The target was the ferredoxin subunit of 3-phenylpropionate dioxygenase from Betaproteobacteria, a small electron carrier. Its site combined a stretch of strand and loop with a nearby patch rich in acidic side chains, and the binder was a nanobody.

Target sequence: MSKKQVCSVDEVAPGTSLRVELEGLPPLAVFNLDGSFYIINDTCSHGEASLCEGEIEDGQVECPWHNARFCIKSGKALTFPAVEPQRAYVTEVSDGMVFLVG

Starting nanobody: QVQLQESGGGLVQTGGSLRLSCKASGRISEFYMMAWSRQAPGKQREFVASIIRRRDKTYYSGSVKGRFTVSRDNAKETVYLQMNDLKPEDSAVYYCAALKRPFYYVRGDQYDYWGRGTQVTVSS

Residues are numbered sequentially along each chain, not by an antibody scheme. All structures and outcomes here were computed, and none was measured at the bench. Each mutant carried one substitution in the nanobody and was compared with the best design so far.

## Mutant 1: Tyr32Asn

Tyr32Asn, in CDR1, ranked far lower than the starting design. The tyrosine had hydrogen bonded to the backbone of target Gly15 while resting against target Glu55, linking two segments of the site. With asparagine, no reliable binding pose emerged. The shorter side chain probably could not span that gap, though there were no trustworthy new contacts to check.

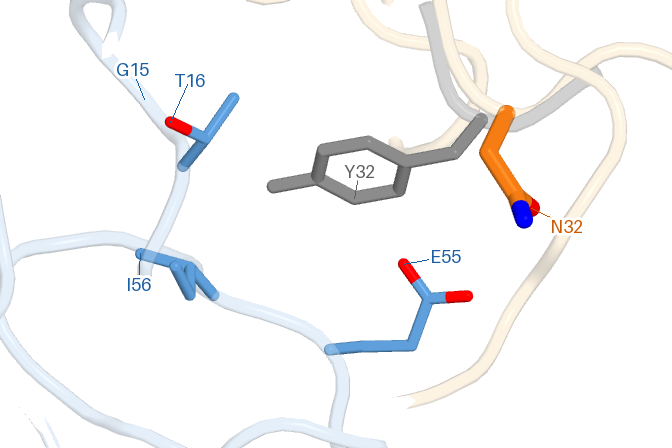
Tyr32Asn near target Gly15, Thr16, Glu55 and Ile56, with the old side chain gray, the new one orange and target residues blue. Each close-up shows one of several predicted models, with close polar atoms joined by dashes; only those that persist from model to model count as bonds in the text.

## Mutant 2: Pro102Tyr

The CDR3 substitution Pro102Tyr ranked lower. Proline had sat against target Glu53 and made a backbone hydrogen bond with target Ser17. Tyrosine lost that bond and only grazed Glu53. Binder Gly108 gained a backbone hydrogen bond to target Glu11, but binder Tyr104 left target Thr16. A compact, rigid residue seemed to fit here better than a large aromatic one.

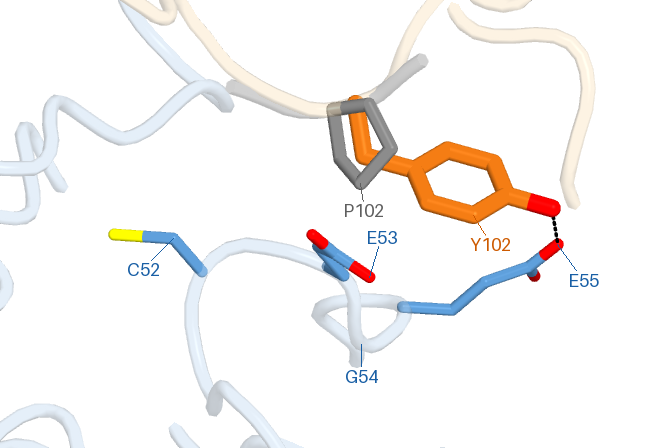
Pro102Tyr with target Cys52, Glu53, Gly54 and Glu55.

## Mutant 3: Arg55Glu

With Arg55Glu in CDR2, the nanobody was expected to be a weaker binder. Arginine had formed a salt bridge with target Glu57. Glutamate still touched that residue, but now placed a negative charge beside both Glu57 and target Asp58, likely turning attraction into repulsion.

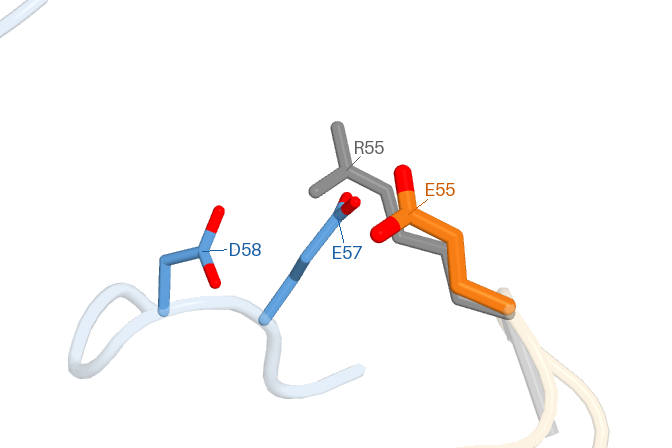
Arg55Glu beside target Glu57 and Asp58.

## Mutant 4: Tyr105Glu

Tyr105Glu, in CDR3, ranked about the same and was not kept. The tyrosine had lain against target Arg19, which glutamate barely reached. Despite the opposite charges, no salt bridge formed. In this pose, the tyrosine's contact apparently contributed little.

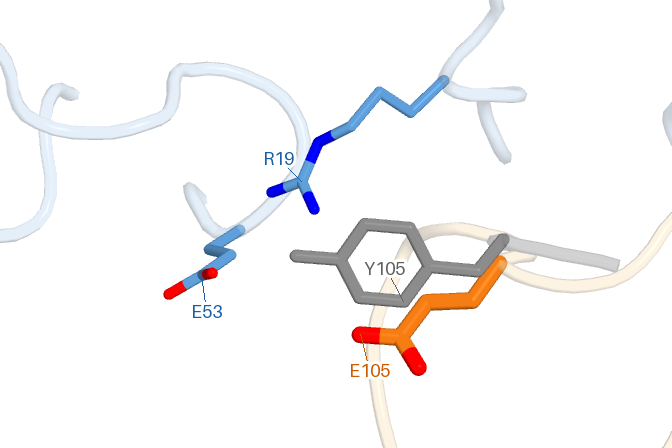
Tyr105Glu with target Arg19 and Glu53.

## Mutant 5: Phe103Leu

Phe103Leu, also in CDR3, ranked lower. The ring had covered target Ser17, Cys52 and Glu53. Leucine kept the Glu53 contact and made a backbone hydrogen bond with Cys52, while binder Pro102 picked up target Gly54 and Glu55. However, binder Tyr104 lost its backbone bond with target Arg19, and binder Tyr105 lost touch with it too. The loop seemed to have shifted away from the target strand, at a net cost.

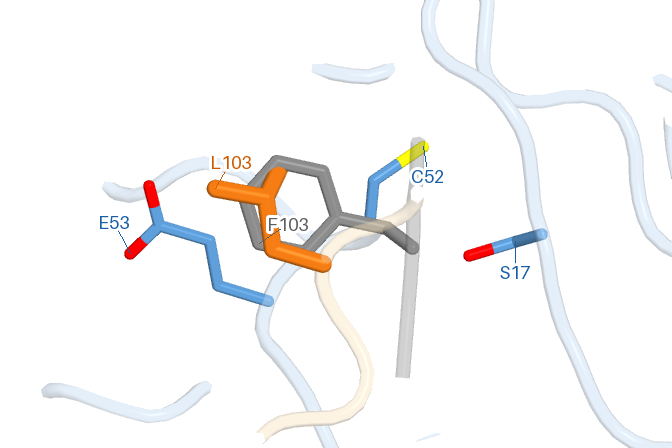
Phe103Leu against target Ser17, Cys52 and Glu53.

## Mutant 6: Arg107Trp

Arg107Trp in CDR3 left the ranking essentially unchanged, and arginine stayed. It had hydrogen bonded to the backbone of target Val6 and leaned on target Glu11 and Leu18, whereas tryptophan found no lasting contact. Binder Val106 took up contact with Leu18, perhaps compensating, although binder Tyr105 lost target Arg19.

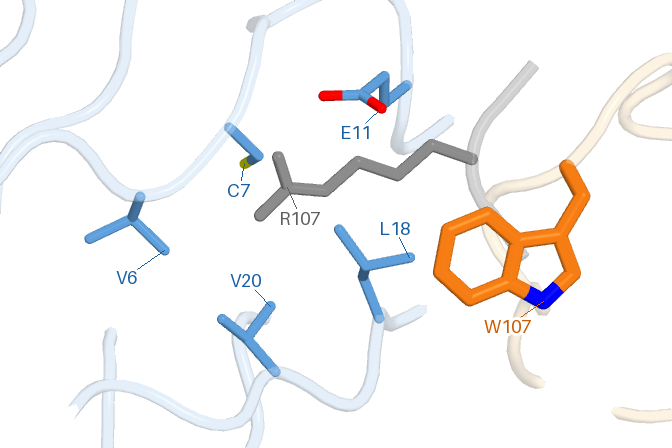
Arg107Trp with target Val6, Cys7, Glu11, Leu18 and Val20.

## Mutant 7: Arg54Leu

Arg54Leu, in CDR2, was expected to be a weaker binder. Although close to the like charge of target Arg69, this arginine had formed salt bridges with target Glu55, Glu57 and Glu62. Leucine merely touched Glu57. Elsewhere, binder Tyr32 slipped off target Glu55, and binder Gln110 gained a hydrogen bond to the backbone of target Glu11. Losing a positive charge among so many carboxylates was the likeliest cause of the drop.

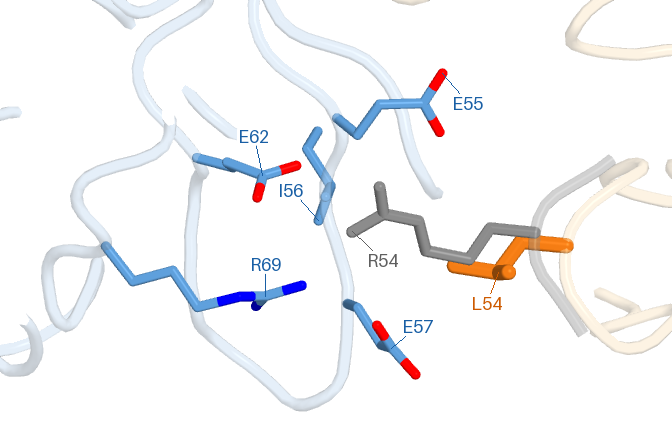
Arg54Leu among target Glu55, Ile56, Glu57, Glu62 and Arg69.

## Mutant 8: Arg55Ile

Arg55Ile ranked far lower. Isoleucine could not replace the arginine's salt bridge to target Glu57, and the complex had no dependable pose. Both replacements at this position pointed to a preference for a long, positive side chain. Charge alone did not explain why neutral isoleucine fared worse than glutamate; its branched, hydrophobic shape may also have suited the loop poorly.

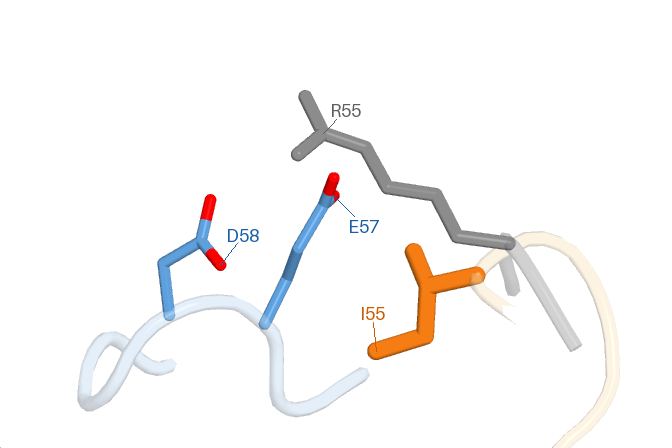
Arg55Ile near target Glu57 and Asp58.

## Mutant 9: Tyr59His

The CDR2 mutant Tyr59His ranked lower. Tyrosine had spread across target Pro14, Gly15 and Asp34. Histidine kept Pro14 and hydrogen bonded to Asp34, while binder Ile52 came into contact with Gly15. The new polar bond apparently did not make up for the coverage of the larger ring.

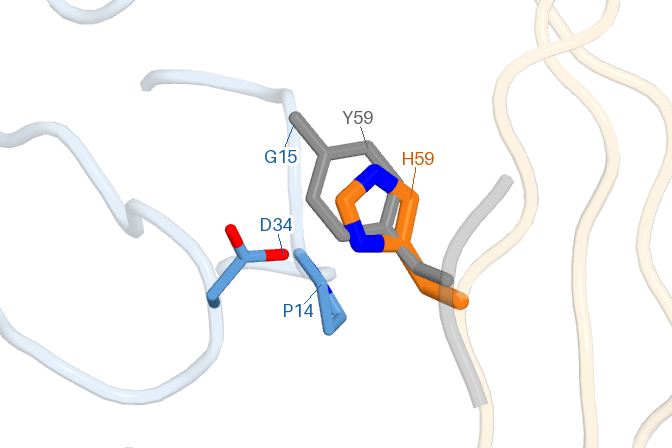
Tyr59His with target Pro14, Gly15 and Asp34.

## Mutant 10: Tyr104Pro

Tyr104Pro in CDR3 ranked higher and became the best design so far. Tyrosine had touched target Val12 and Thr16 and paired its backbone with target Ser17 and Arg19. Proline, which has no backbone NH to donate, only brushed Ser17, and binder Tyr105 lost Arg19.

The gains lay elsewhere: binder Met33 met target Gly15, binder Gln110 met target Ala13, and the backbone of binder Pro102 made a further hydrogen bond to Ser17. The local contacts did not explain the improvement, but proline may have held the loop in a more favorable shape.

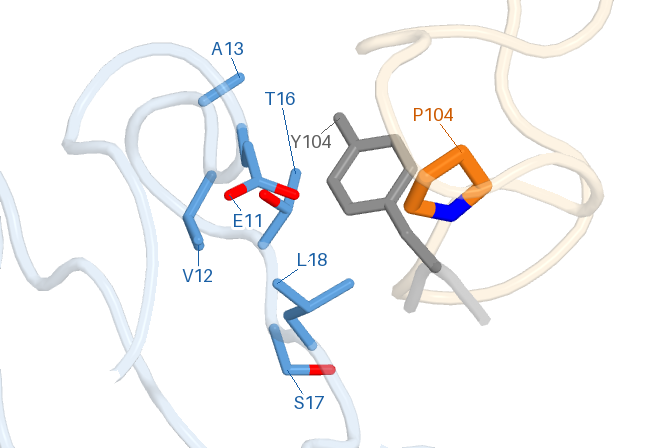
Tyr104Pro with target Glu11, Val12, Ala13, Thr16, Ser17 and Leu18.

## Mutant 11: Tyr111Arg

Added to the Pro104 design, Tyr111Arg in CDR3 was expected to be a much weaker binder. Tyrosine had rested on target Ala13, whereas arginine formed a salt bridge with target Glu53, on another part of the site. Binder Gln110 lost target Asp10 and Ala13, and binder Leu99 lost target Thr16. The new charge pair seemed to come at the price of displacing the loop.

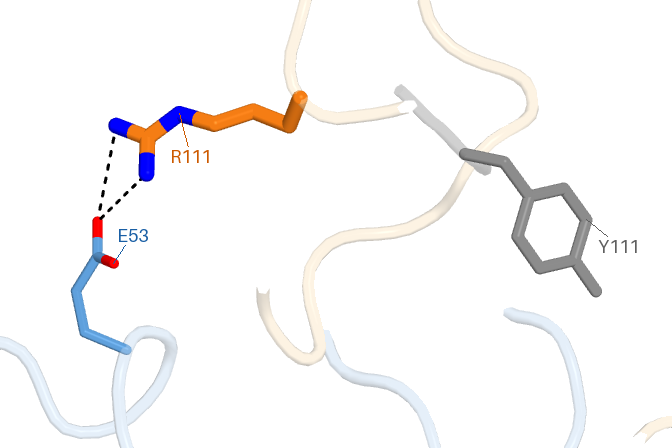
Tyr111Arg with target Glu53, the old binder laid onto the new pose.

## Mutant 12: Gly108Pro

Gly108Pro, in CDR3, ranked higher and was carried forward alongside Pro104. Glycine had scarcely touched target Glu11, while proline settled against it. Across the interface, binder Tyr32 gained a hydrogen bond to the backbone of target Ile56, binder Arg54 contacted Ile56, and binder Arg55 reached target Asp58.

In exchange, binder Met33 left target Gly15, binder Leu99 left target Thr16, and binder Pro102 lost its backbone pairing with target Ser17. A stiffer CDR3 plausibly seated the nanobody more closely against the acidic loop.

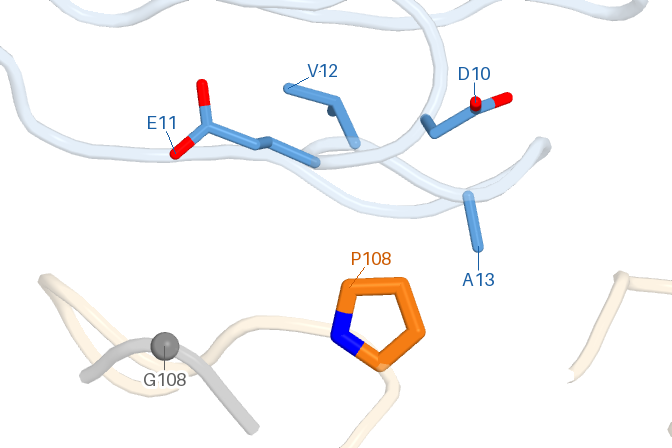
Gly108Pro with target Asp10, Glu11, Val12 and Ala13, the old binder laid onto the new pose.

## Mutant 13: Pro104Gly

Pro104Gly ranked far below the design with both new prolines. In that design, Pro104 had come to lie against target Arg19, Cys52 and Glu53. Glycine instead made a backbone hydrogen bond with target Ser17, leaving binder Phe103 to cover Cys52 and Glu53. The recently gained contacts with target Ile56 and Asp58 disappeared. Since proline outranked both tyrosine and glycine, its ring and restricted backbone probably mattered more than pairing with the strand.

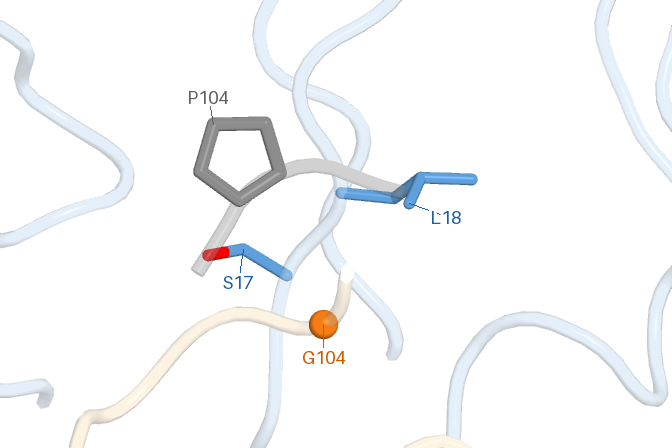
Pro104Gly with target Ser17 and Leu18, the old binder laid onto the new pose.

## Mutant 14: Arg107Gln

Arg107Gln was expected to be a far weaker binder. Arginine now formed a salt bridge with target Glu11, besides touching it and target Leu18. Glutamine held no persistent contact. Binder Pro102 and Phe103 returned to their earlier partners, and the contacts with target Ile56 and Asp58 were lost. Tryptophan had been tolerated in the starting design, where that salt bridge was absent, so the arginine may have become important only in the new pose.

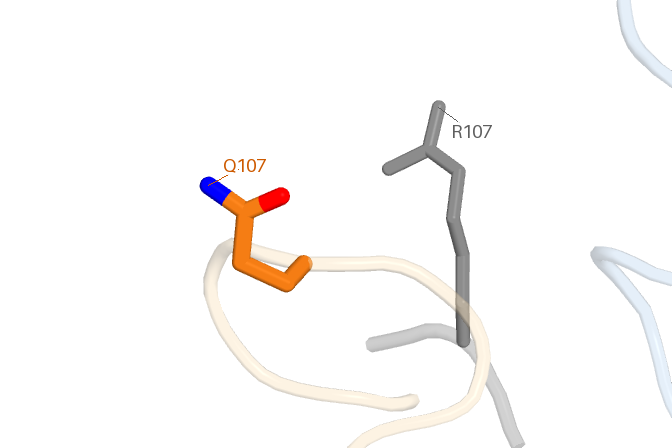
Arg107Gln, with the old binder laid onto the new pose and no target residue close enough to draw.

## Mutant 15: Tyr105Met

Tyr105Met ranked much lower. In the best design so far, tyrosine both lay against target Arg19 and hydrogen bonded to target Glu21. Methionine, lacking a hydroxyl, contacted target Thr16 instead. Binder Tyr32 and Arg54 lost target Ile56, and the salt bridge to target Asp34 passed from binder Lys65 to binder Lys57. The Glu21 bond, absent when glutamate was tolerated here, may have helped hold the newer pose.

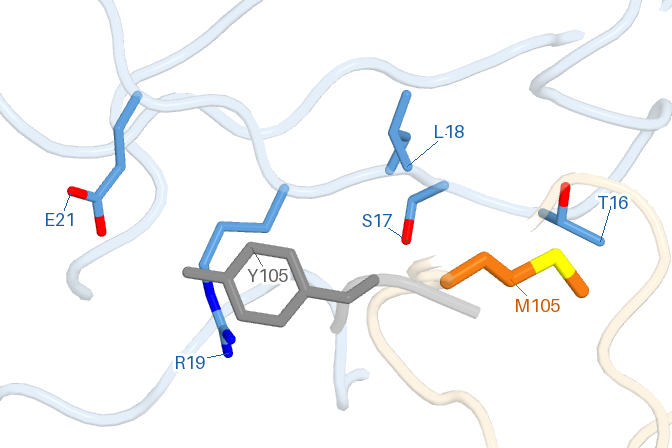
Tyr105Met with target Thr16, Ser17, Leu18, Arg19 and Glu21.

## Mutant 16: Tyr105His

Tyr105His also ranked far lower. Histidine kept neither of the tyrosine's partners, target Arg19 and Glu21, and only skimmed target Leu18. Binder Tyr32 and Arg54 again let go of target Ile56. A polar aromatic ring was evidently not enough, which suggested that this pose needed tyrosine's reach.

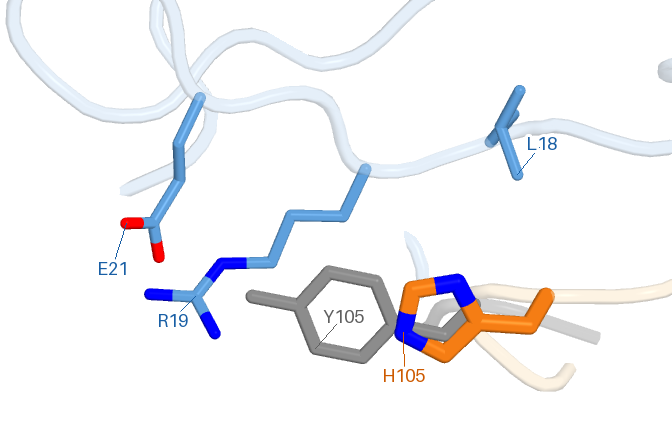
Tyr105His with target Leu18, Arg19 and Glu21.

## Mutant 17: Tyr32Val

Tyr32Val was expected to be a much weaker binder. Tyrosine had been hydrogen bonding to the backbones of target Gly15 and Ile56 while lying on target Glu55. Valine's short side chain offers no such bonds, and no credible pose was found. Like asparagine, it probably could not bridge these parts of the site.

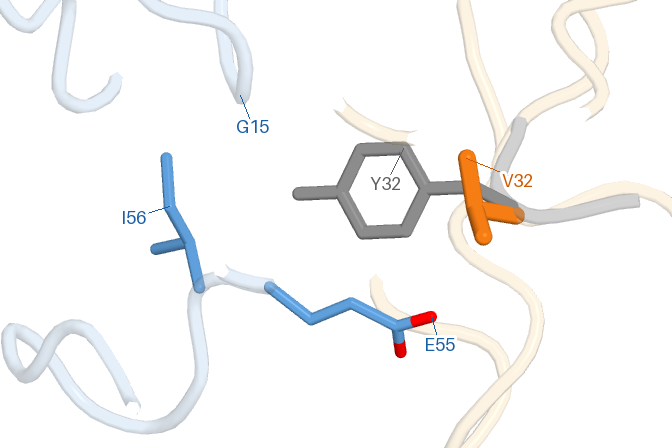
Tyr32Val with target Gly15, Glu55 and Ile56, the variant laid onto the earlier design's pose.

## The resulting design

The best design overall was mutant 12, carrying Tyr104Pro and Gly108Pro. It ranked far higher than the start, and its interface was predicted with confidence.

Final sequence: QVQLQESGGGLVQTGGSLRLSCKASGRISEFYMMAWSRQAPGKQREFVASIIRRRDKTYYSGSVKGRFTVSRDNAKETVYLQMNDLKPEDSAVYYCAALKRPFPYVRPDQYDYWGRGTQVTVSS

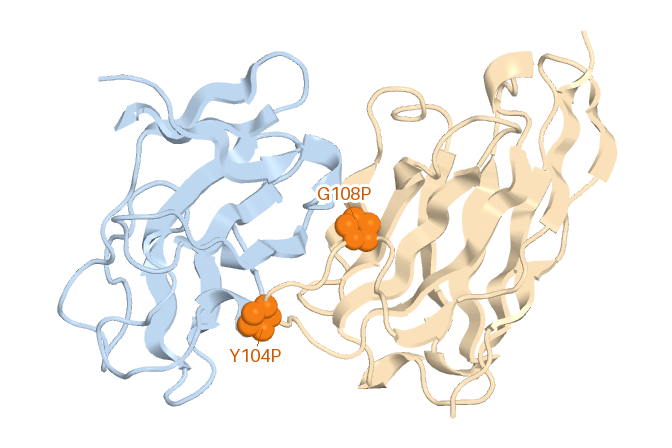
The whole final complex, with the target pale blue, the binder pale orange and the side chains that differ from the start as orange spheres.

## What this target wanted

The predictions favored positive side chains facing the acidic patch: binder Arg54 against target Glu55, Glu57 and Glu62, and binder Arg55 against target Glu57 and Asp58. They also favored tyrosine at binder position 32, bridging the backbones of target Gly15 and Ile56, and at 59, covering target Pro14, Gly15 and Asp34. Binder Met33, Phe47, Arg53 and Lys65 made contacts as well, but were never varied.

In CDR3, the predictions favored prolines at 102, 104 and 108, probably for their compact shape and stiffness. With those in place, binder Tyr105 reaching target Arg19 and Glu21, and binder Arg107 pairing with target Glu11, both appeared important. Phe103 and Tyr111 outranked their replacements in earlier designs, though neither was among the final contacts.

The changes to avoid, by these predictions, were shortening the contacting tyrosines of the final design, putting acidic or hydrophobic residues opposite the carboxylates, loosening CDR3 with glycine, and gaining an isolated polar bond at the expense of the surrounding fit.